Q: The target is Mini-ribonuclease 3 from a Clostridiales bacterium, and the binder is a nanobody.

Target sequence: MEGEKAQALHPLKLAYIGDAVYTLYCRNKVVGSGHKPKQLHRMVTQKVRAGAQAEAMQSLWRHLTNREEEIAKRGRNTHAGHSCPKGATTEEYALSTAFEALVGYLYLTKQHERLQTLLTIIEVENAKDSFAY

Starting nanobody: QVQLVESGGGLVQAGGSLRLSCAASGRTSNILSMGWFRQAPGKERDIVAAIIFDIGETYYADSVKGRFTISRDNAKNTVYLQMNSLKPEDTAVYYCNARRPTENVFFFYTSWGQGTQVTVSS

This is the structural model for those sequences.
Amino acid sequence: MEGEKAQALHPLKLAYIGDAVYTLYCRNKVVGSGHKPKQLHRMVTQKVRAGAQAEAMQSLWRHLTNREEEIAKRGRNTHAGHSCPKGATTEEYALSTAFEALVGYLYLTKQHERLQTLLTIIEVENAKDSFAY
Amino acid sequence: QVQLVESGGGLVQAGGSLRLSCAASGRTSNILSMGWFRQAPGKERDIVAAIIFDIGETYYADSVKGRFTISRDNAKNTVYLQMNSLKPEDTAVYYCNARRPTENVFFFYTSWGQGTQVTVSS
């Protein structure tokens, strides 16, 4: 997808793509383990839940380009209302949408090496055991 | 492929220092990051420190901040871990790790060294 078209997408459409991309990334990291499918599900859920994504987003802010920061802020601001999913604070939900919008943007614009750099930052700052895979 | 060889481990008294080295050889031109991990008996392998090559940023586990320093030799494909003010709880096998990109955003080429033992006595 062209960069101008991706920039113009509503943040929730970017997050729609980013949710799938990040979930698949997390699944790929654990699928080669010796764990049973039920444990794989729990392992992935711990990384894709809103709280975990909010932590991931917090570790990325200082590393973002101006454009990436704009995309993430648009995602964070999408939930200007008061409703959020059970088990997450309003701030965690906003940050998780920012994170997924950022991931979706980089994926749709084919910035794969940049996305891999940001994923590596998350792993070294927030996921102490994820380098083992 | 990247081959990693750790060196510099050994036995040291608490409060002492060691310097670990990790030499990378083979396909090293596109390394994204290198890092140090450690594994104590009966425990999982934990990150100690990492350096992200293209941005130059370093990261440390909270338990080693202020005591350990990761660095890279600009002229060589070698990273170091300077370990100061060592404690008995730092006793572990220390592993070097390197990560390179693949064509698929979902996968990385990951290489591990053989490990080097660090033992800190009271």

How does the starting design sit on the target?

A: It lies against a mostly helical surface. Numbering the nanobody sequentially, its CDR3 residues V105, F106 and F108 cover a patch that includes target V21, L24, Y25, L115 and Q116, while its R99 forms a salt bridge with target E123. CDR2 meets target H63, I121, V124 and E125, and the framework touches the target's C-terminal tail. All structures and outcomes here are computed, and none is backed by experiment.

Q: What does R99G do in CDR3?

A: Predicted binding is reduced. The arginine pairs with target E123, hydrogen-bonds to T120 and touches F131, though it lies near the like-charged K29. The variant cannot be placed reliably, but stripping away the side chain presumably leaves that surface uncovered.

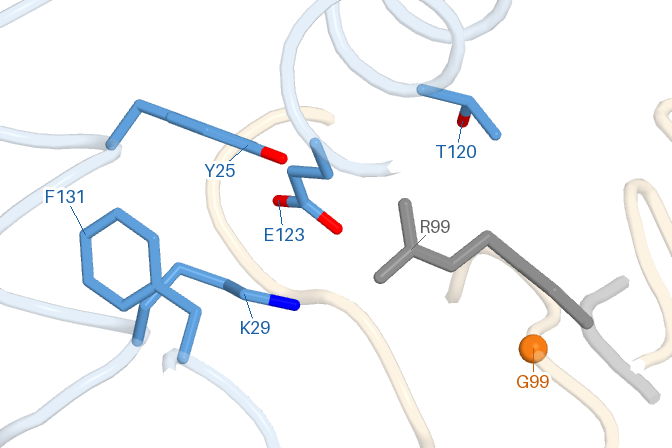
R99G near target T120, E123 and F131, with the old side chain gray, the new one orange and target residues blue. Dashes in these pictures mark polar contacts in a single prediction; some don't hold up in repeat predictions, and the text doesn't count them.

Q: And F108Y, further along that loop?

A: It scores below the starting design. The phenylalanine rests against target Y25 and Q116. Tyrosine adds only a hydroxyl, which may be too bulky or polar here, although there is no dependable structure to check.

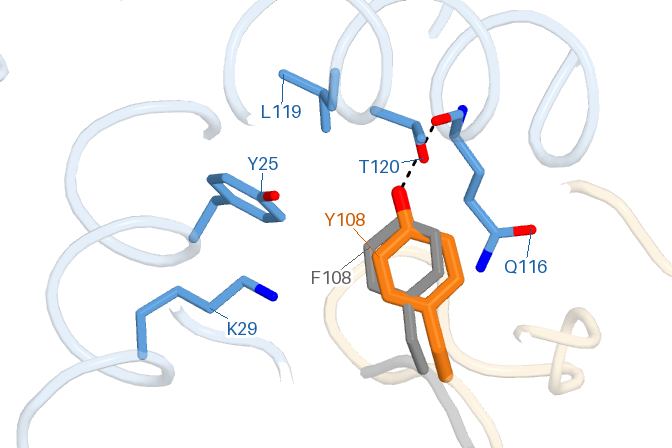
F108Y beside target Y25, Q116 and L119.

Q: What about R99M?

A: The predicted effect is negative. Methionine is long and flexible but cannot reproduce arginine's polar contacts with target T120 and E123. It may offer too little in exchange, though its binding geometry is uncertain.

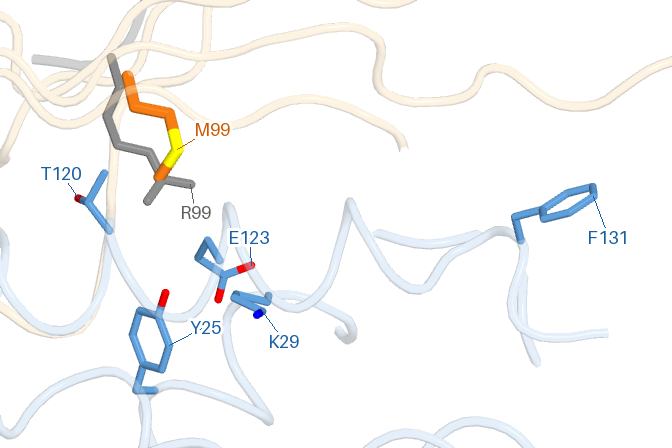
R99M with target K29, T120 and E123.

Q: How does Y59W fare in CDR2?

A: Predicted binding is essentially unchanged, so the swap is not kept. Tryptophan retains tyrosine's contacts with target V124 and E125, reaches A127 and hydrogen-bonds to the V124 backbone. The larger ring seems to fit without a net benefit.

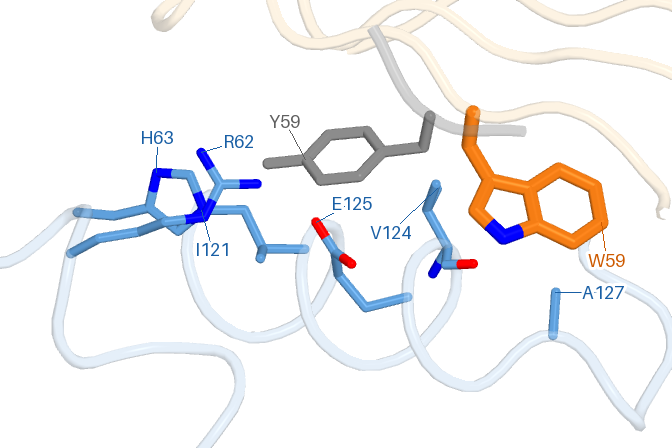
Y59W alongside target V124, E125 and A127.

Q: What happens with I52H, also in CDR2?

A: Predicted affinity decreases sharply. The isoleucine only grazes target T117, T120, I121 and V124, and the variant has no trustworthy placement. A polar ring probably suits this largely nonpolar helix face poorly, so even a lightly contacting position can be restrictive.

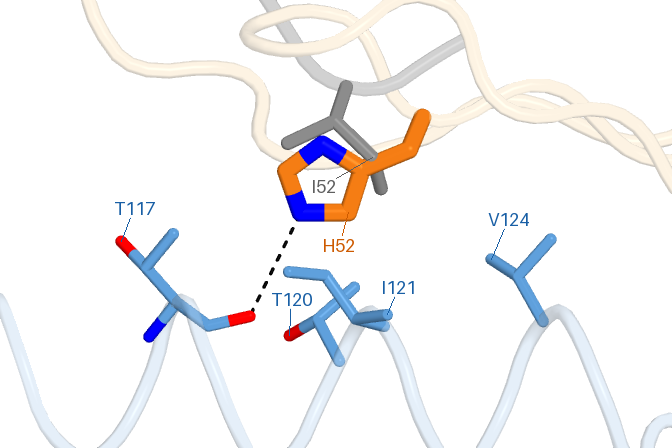
I52H facing target T117, T120, I121 and V124.

Q: And T102L in CDR3?

A: It scores level with the starting design and is set aside. Either side chain just brushes target Q116. Elsewhere, binder D54 gains a hydrogen bond to target T117 while binder R99 loses its bond to T120, possibly an even trade.

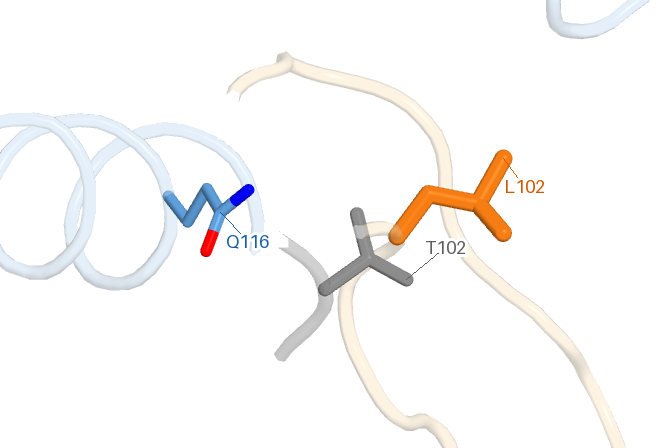
T102L next to target Q116.

Q: What does I55A do in CDR2?

A: It is predicted to destabilize the complex. Isoleucine lies against target H63 and I121, and alanine is probably too short to do the same, although the variant's position on the target is unresolved.

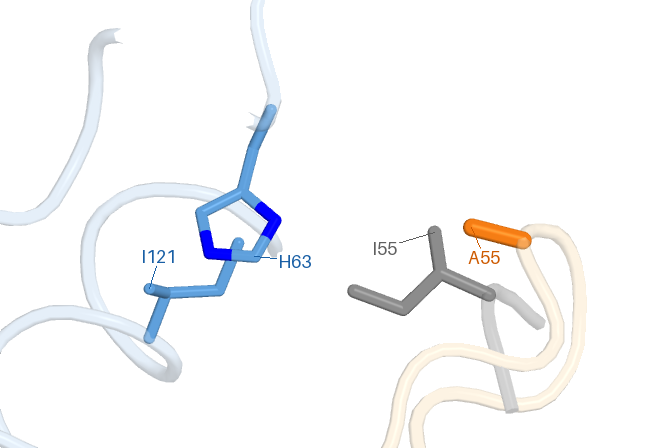
I55A with target H63 and I121.

Q: What about F108I in CDR3?

A: Predicted binding is improved, and this variant becomes the current lead. Isoleucine touches target Y25 and Q116, as phenylalanine does. Binder L32 now reaches target Q116 and binder I47 reaches A127, while framework contacts with target F131 and the hydrogen bond from binder R99 to T120 disappear. The smaller, branched side chain may let the nanobody settle more comfortably.

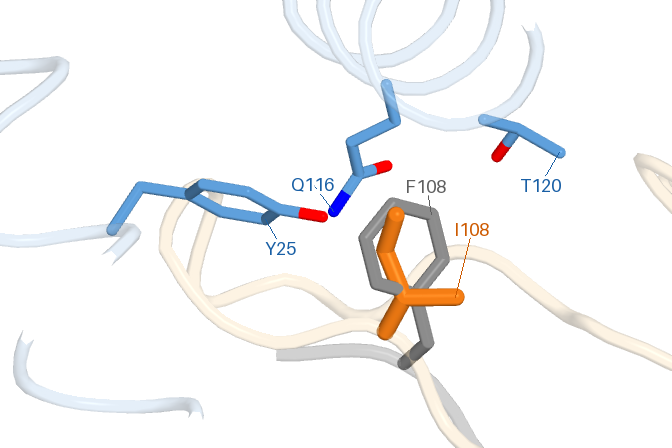
F108I beside target Y25, Q116 and T120.

Q: With that carried forward, how does D54E fare in CDR2?

A: The predicted effect is neutral, so aspartate stays. It skims target R114 and T117, whereas the longer glutamate leans on T117 and hydrogen-bonds to it. The added contact brings no evident advantage.

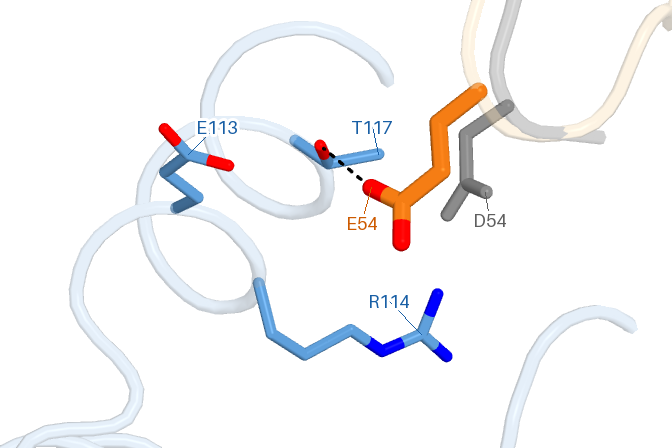
D54E near target E113, R114 and T117.

Q: And R99E?

A: It scores far below the current lead. The swap replaces a salt bridge to target E123 with a negative charge that would face another. Repulsion is a likely cause, though no reliable arrangement emerges to show it.

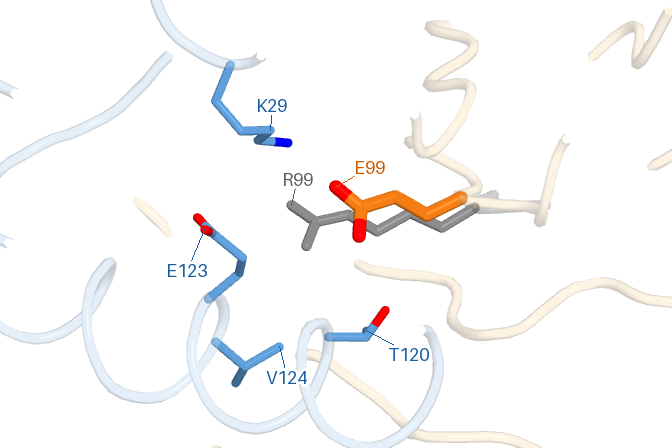
R99E with target K29, T120 and E123.

Q: What does S33I do in CDR1?

A: Predicted affinity decreases. Serine hardly meets target T120, while isoleucine presses against it. CDR3 gains backbone hydrogen bonds to target H112 and Q116, but binder I108 loses contact with Q116 and binder R99 sits near the positive target K29. Those costs may outweigh the gains.

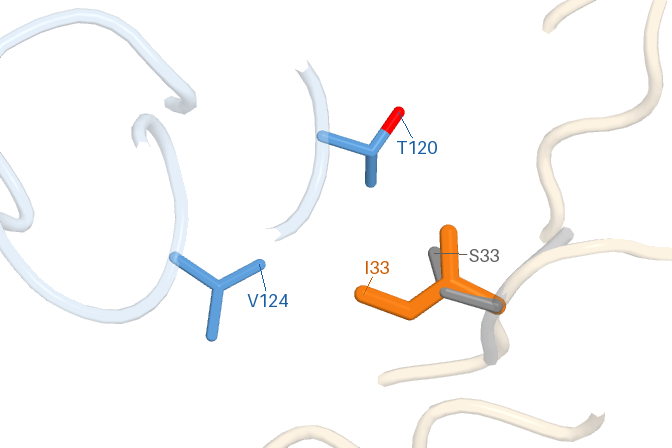
S33I facing target T120 and V124.

Q: How about F107W in CDR3?

A: The predicted effect is negative. In the current lead, the phenylalanine has only a glancing contact with target Q116, while tryptophan lies against N28. These contacts do not explain the decline.

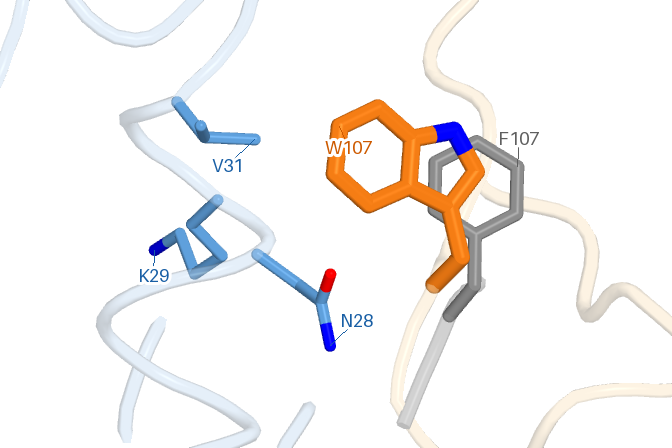
F107W near target N28, K29 and V31.

Q: And next door, F106L?

A: Predicted affinity holds about steady, and the current lead stays. Leucine keeps phenylalanine's contacts with target V21 and L24 but loses Y107, while binder V105 picks up target Q116. This hydrophobic patch apparently does not require an aromatic ring at position 106.

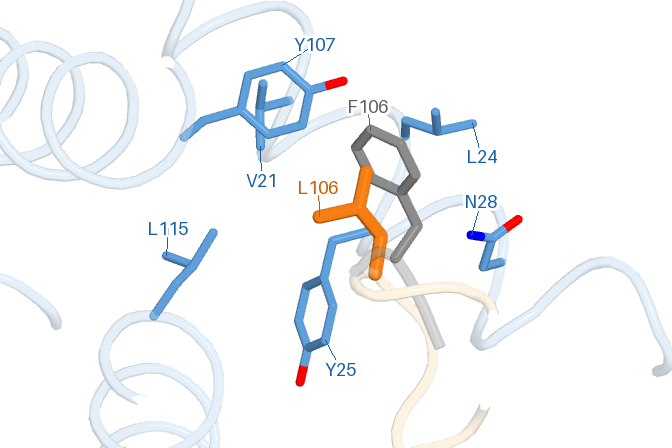
F106L among target V21, L24 and Y107.

Q: What happens with S33R?

A: Predicted binding is reduced. Where serine scarcely reaches target T120, arginine contacts both T120 and F131 and forms a salt bridge with E123. The contacts alone would suggest a gain, so they leave the result unexplained. Confining a long, charged side chain here may carry a cost.

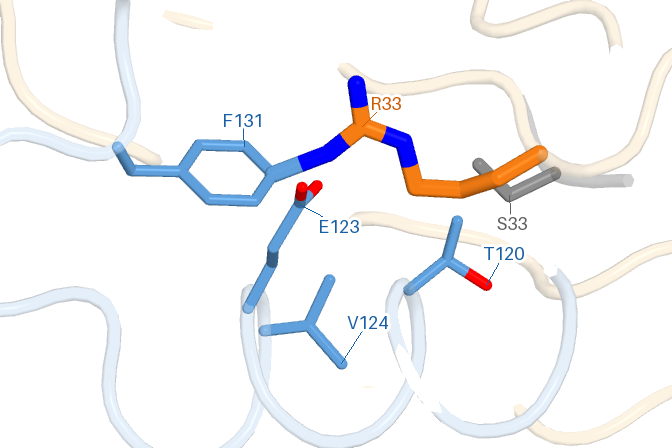
S33R with target T120, E123 and F131.

Q: What about F106P?

A: It is predicted to stabilize the complex and joins F108I in the current lead. Phenylalanine touches target V21, L24 and Y107, whereas proline touches V21, Y25 and L115. Binder F107 now settles onto target L24 and Y25, and binder R99 rests against E123. Proline restricts the backbone, and may shape CDR3 so that the neighboring ring can share the hydrophobic patch.

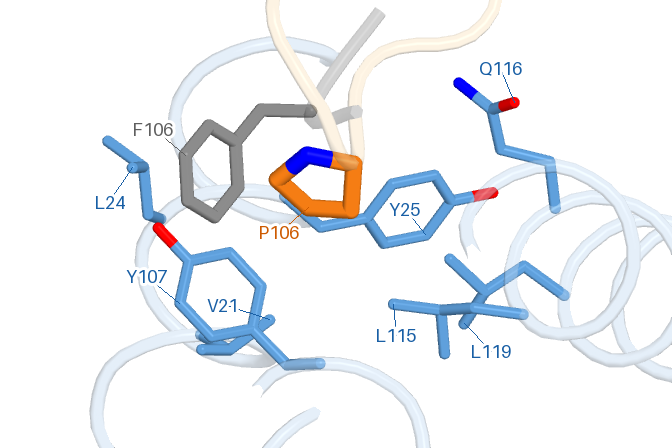
F106P among target V21, L24, Y25 and L115.

Q: On that background, how does R99Y fare?

A: Predicted affinity increases, and the swap is added to the current lead. Tyrosine gives up the salt bridge and lies across target T120 and E123. Binder Y59 gains a hydrogen bond to target R62, and binder D54 and P106 gain contacts with target T117 and Y107, respectively. Binder I55 and E57 leave target H63, and binder V105 leaves Y107. A broad ring can apparently substitute for the charge pair in a way that glycine, methionine and glutamate do not, though those swaps sit in earlier backgrounds.

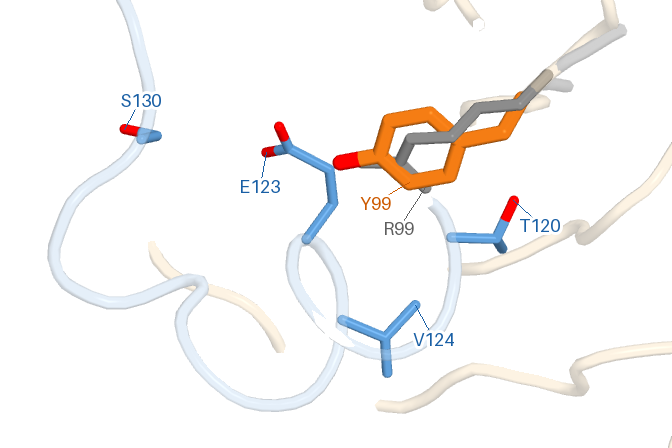
R99Y beside target T120, E123 and V124.

Q: What does Y59F do?

A: Predicted binding is greatly reduced. Removing the hydroxyl eliminates hydrogen bonds to target R62 and E125. The ring still touches V124 and E125 and adds I121 and K128, but among other shifts, binder I52 loses target T120 and V124. Since tryptophan also makes a hydrogen bond and is tolerated in the starting design, this position seems to favor a ring with a polar group.

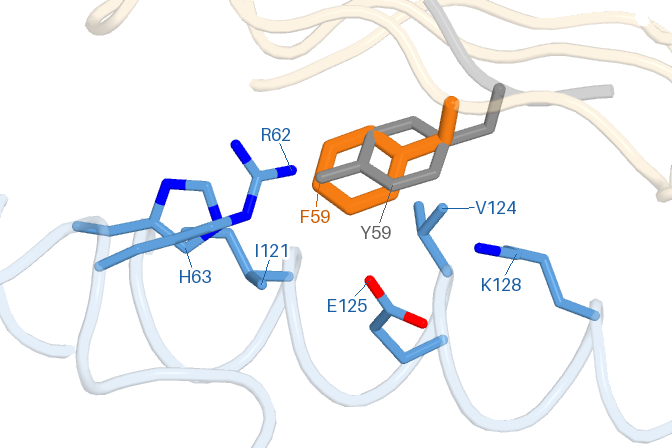
Y59F with target R62, V124, E125 and K128.

Q: And S33A?

A: It scores below the current lead. Serine lightly touches target T120 and V124, alanine only T120, and the nanobody shifts. Binder I52 loses those same two target residues and binder D54 loses its hydrogen bond to T117, although contacts form with target H63 and Q116. With isoleucine and arginine also unfavorable, a small polar residue here may help seat CDR2.

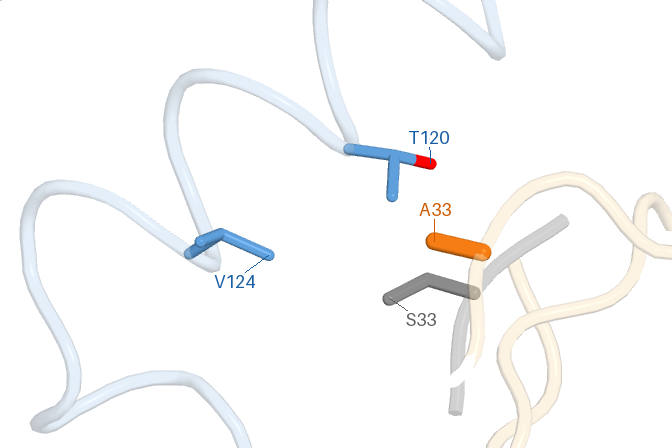
S33A facing target T120 and V124.

Q: Which design comes out best overall?

A: The one carrying R99Y+F106P+I108 in place of F108, that is, R99Y+F106P+F108I. It scores far above the start, and its interface is predicted with confidence.

Final nanobody: QVQLVESGGGLVQAGGSLRLSCAASGRTSNILSMGWFRQAPGKERDIVAAIIFDIGETYYADSVKGRFTISRDNAKNTVYLQMNSLKPEDTAVYYCNAYRPTENVPFIYTSWGQGTQVTVSS

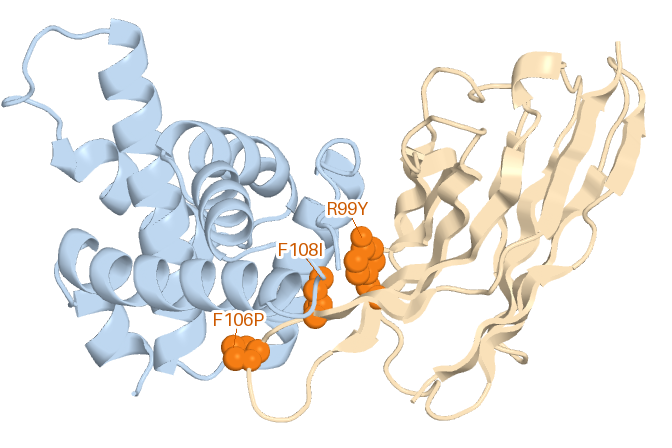
The whole final complex, with the target pale blue, the binder pale orange and the side chains that differ from the start as orange spheres.

Q: So what does this target want from a binder?

A: The predictions favor a hydrophobic CDR3 with a particular shape. Proline at 106 meets target Y107, H112 and L115. Phenylalanine at 107 covers target V21, L24 and Y25 and makes a backbone hydrogen bond to Q116. A branched aliphatic residue at 108 fits against target Y25, Q116, L119 and T120, and tyrosine at 99 spans T120 and E123.

Around target I121 and V124, they favor nonpolar side chains at binder positions 47, 50, 52 and 55, bordered by polar links. Binder D54 hydrogen-bonds to target T117, binder E57 forms a salt bridge with target R62, and binder Y59 hydrogen-bonds to target R62 and E125.

The predictions argue against a negative charge at 99, histidine at 52 and loss of the hydrogen-bonding group at 59 most strongly. They also disfavor glycine or methionine at 99, alanine at 55, larger rings at 107 or 108, and replacing the serine at 33. Extra contacts alone are a poor guide, since each favorable swap comes with rearrangements elsewhere in the modelled interface.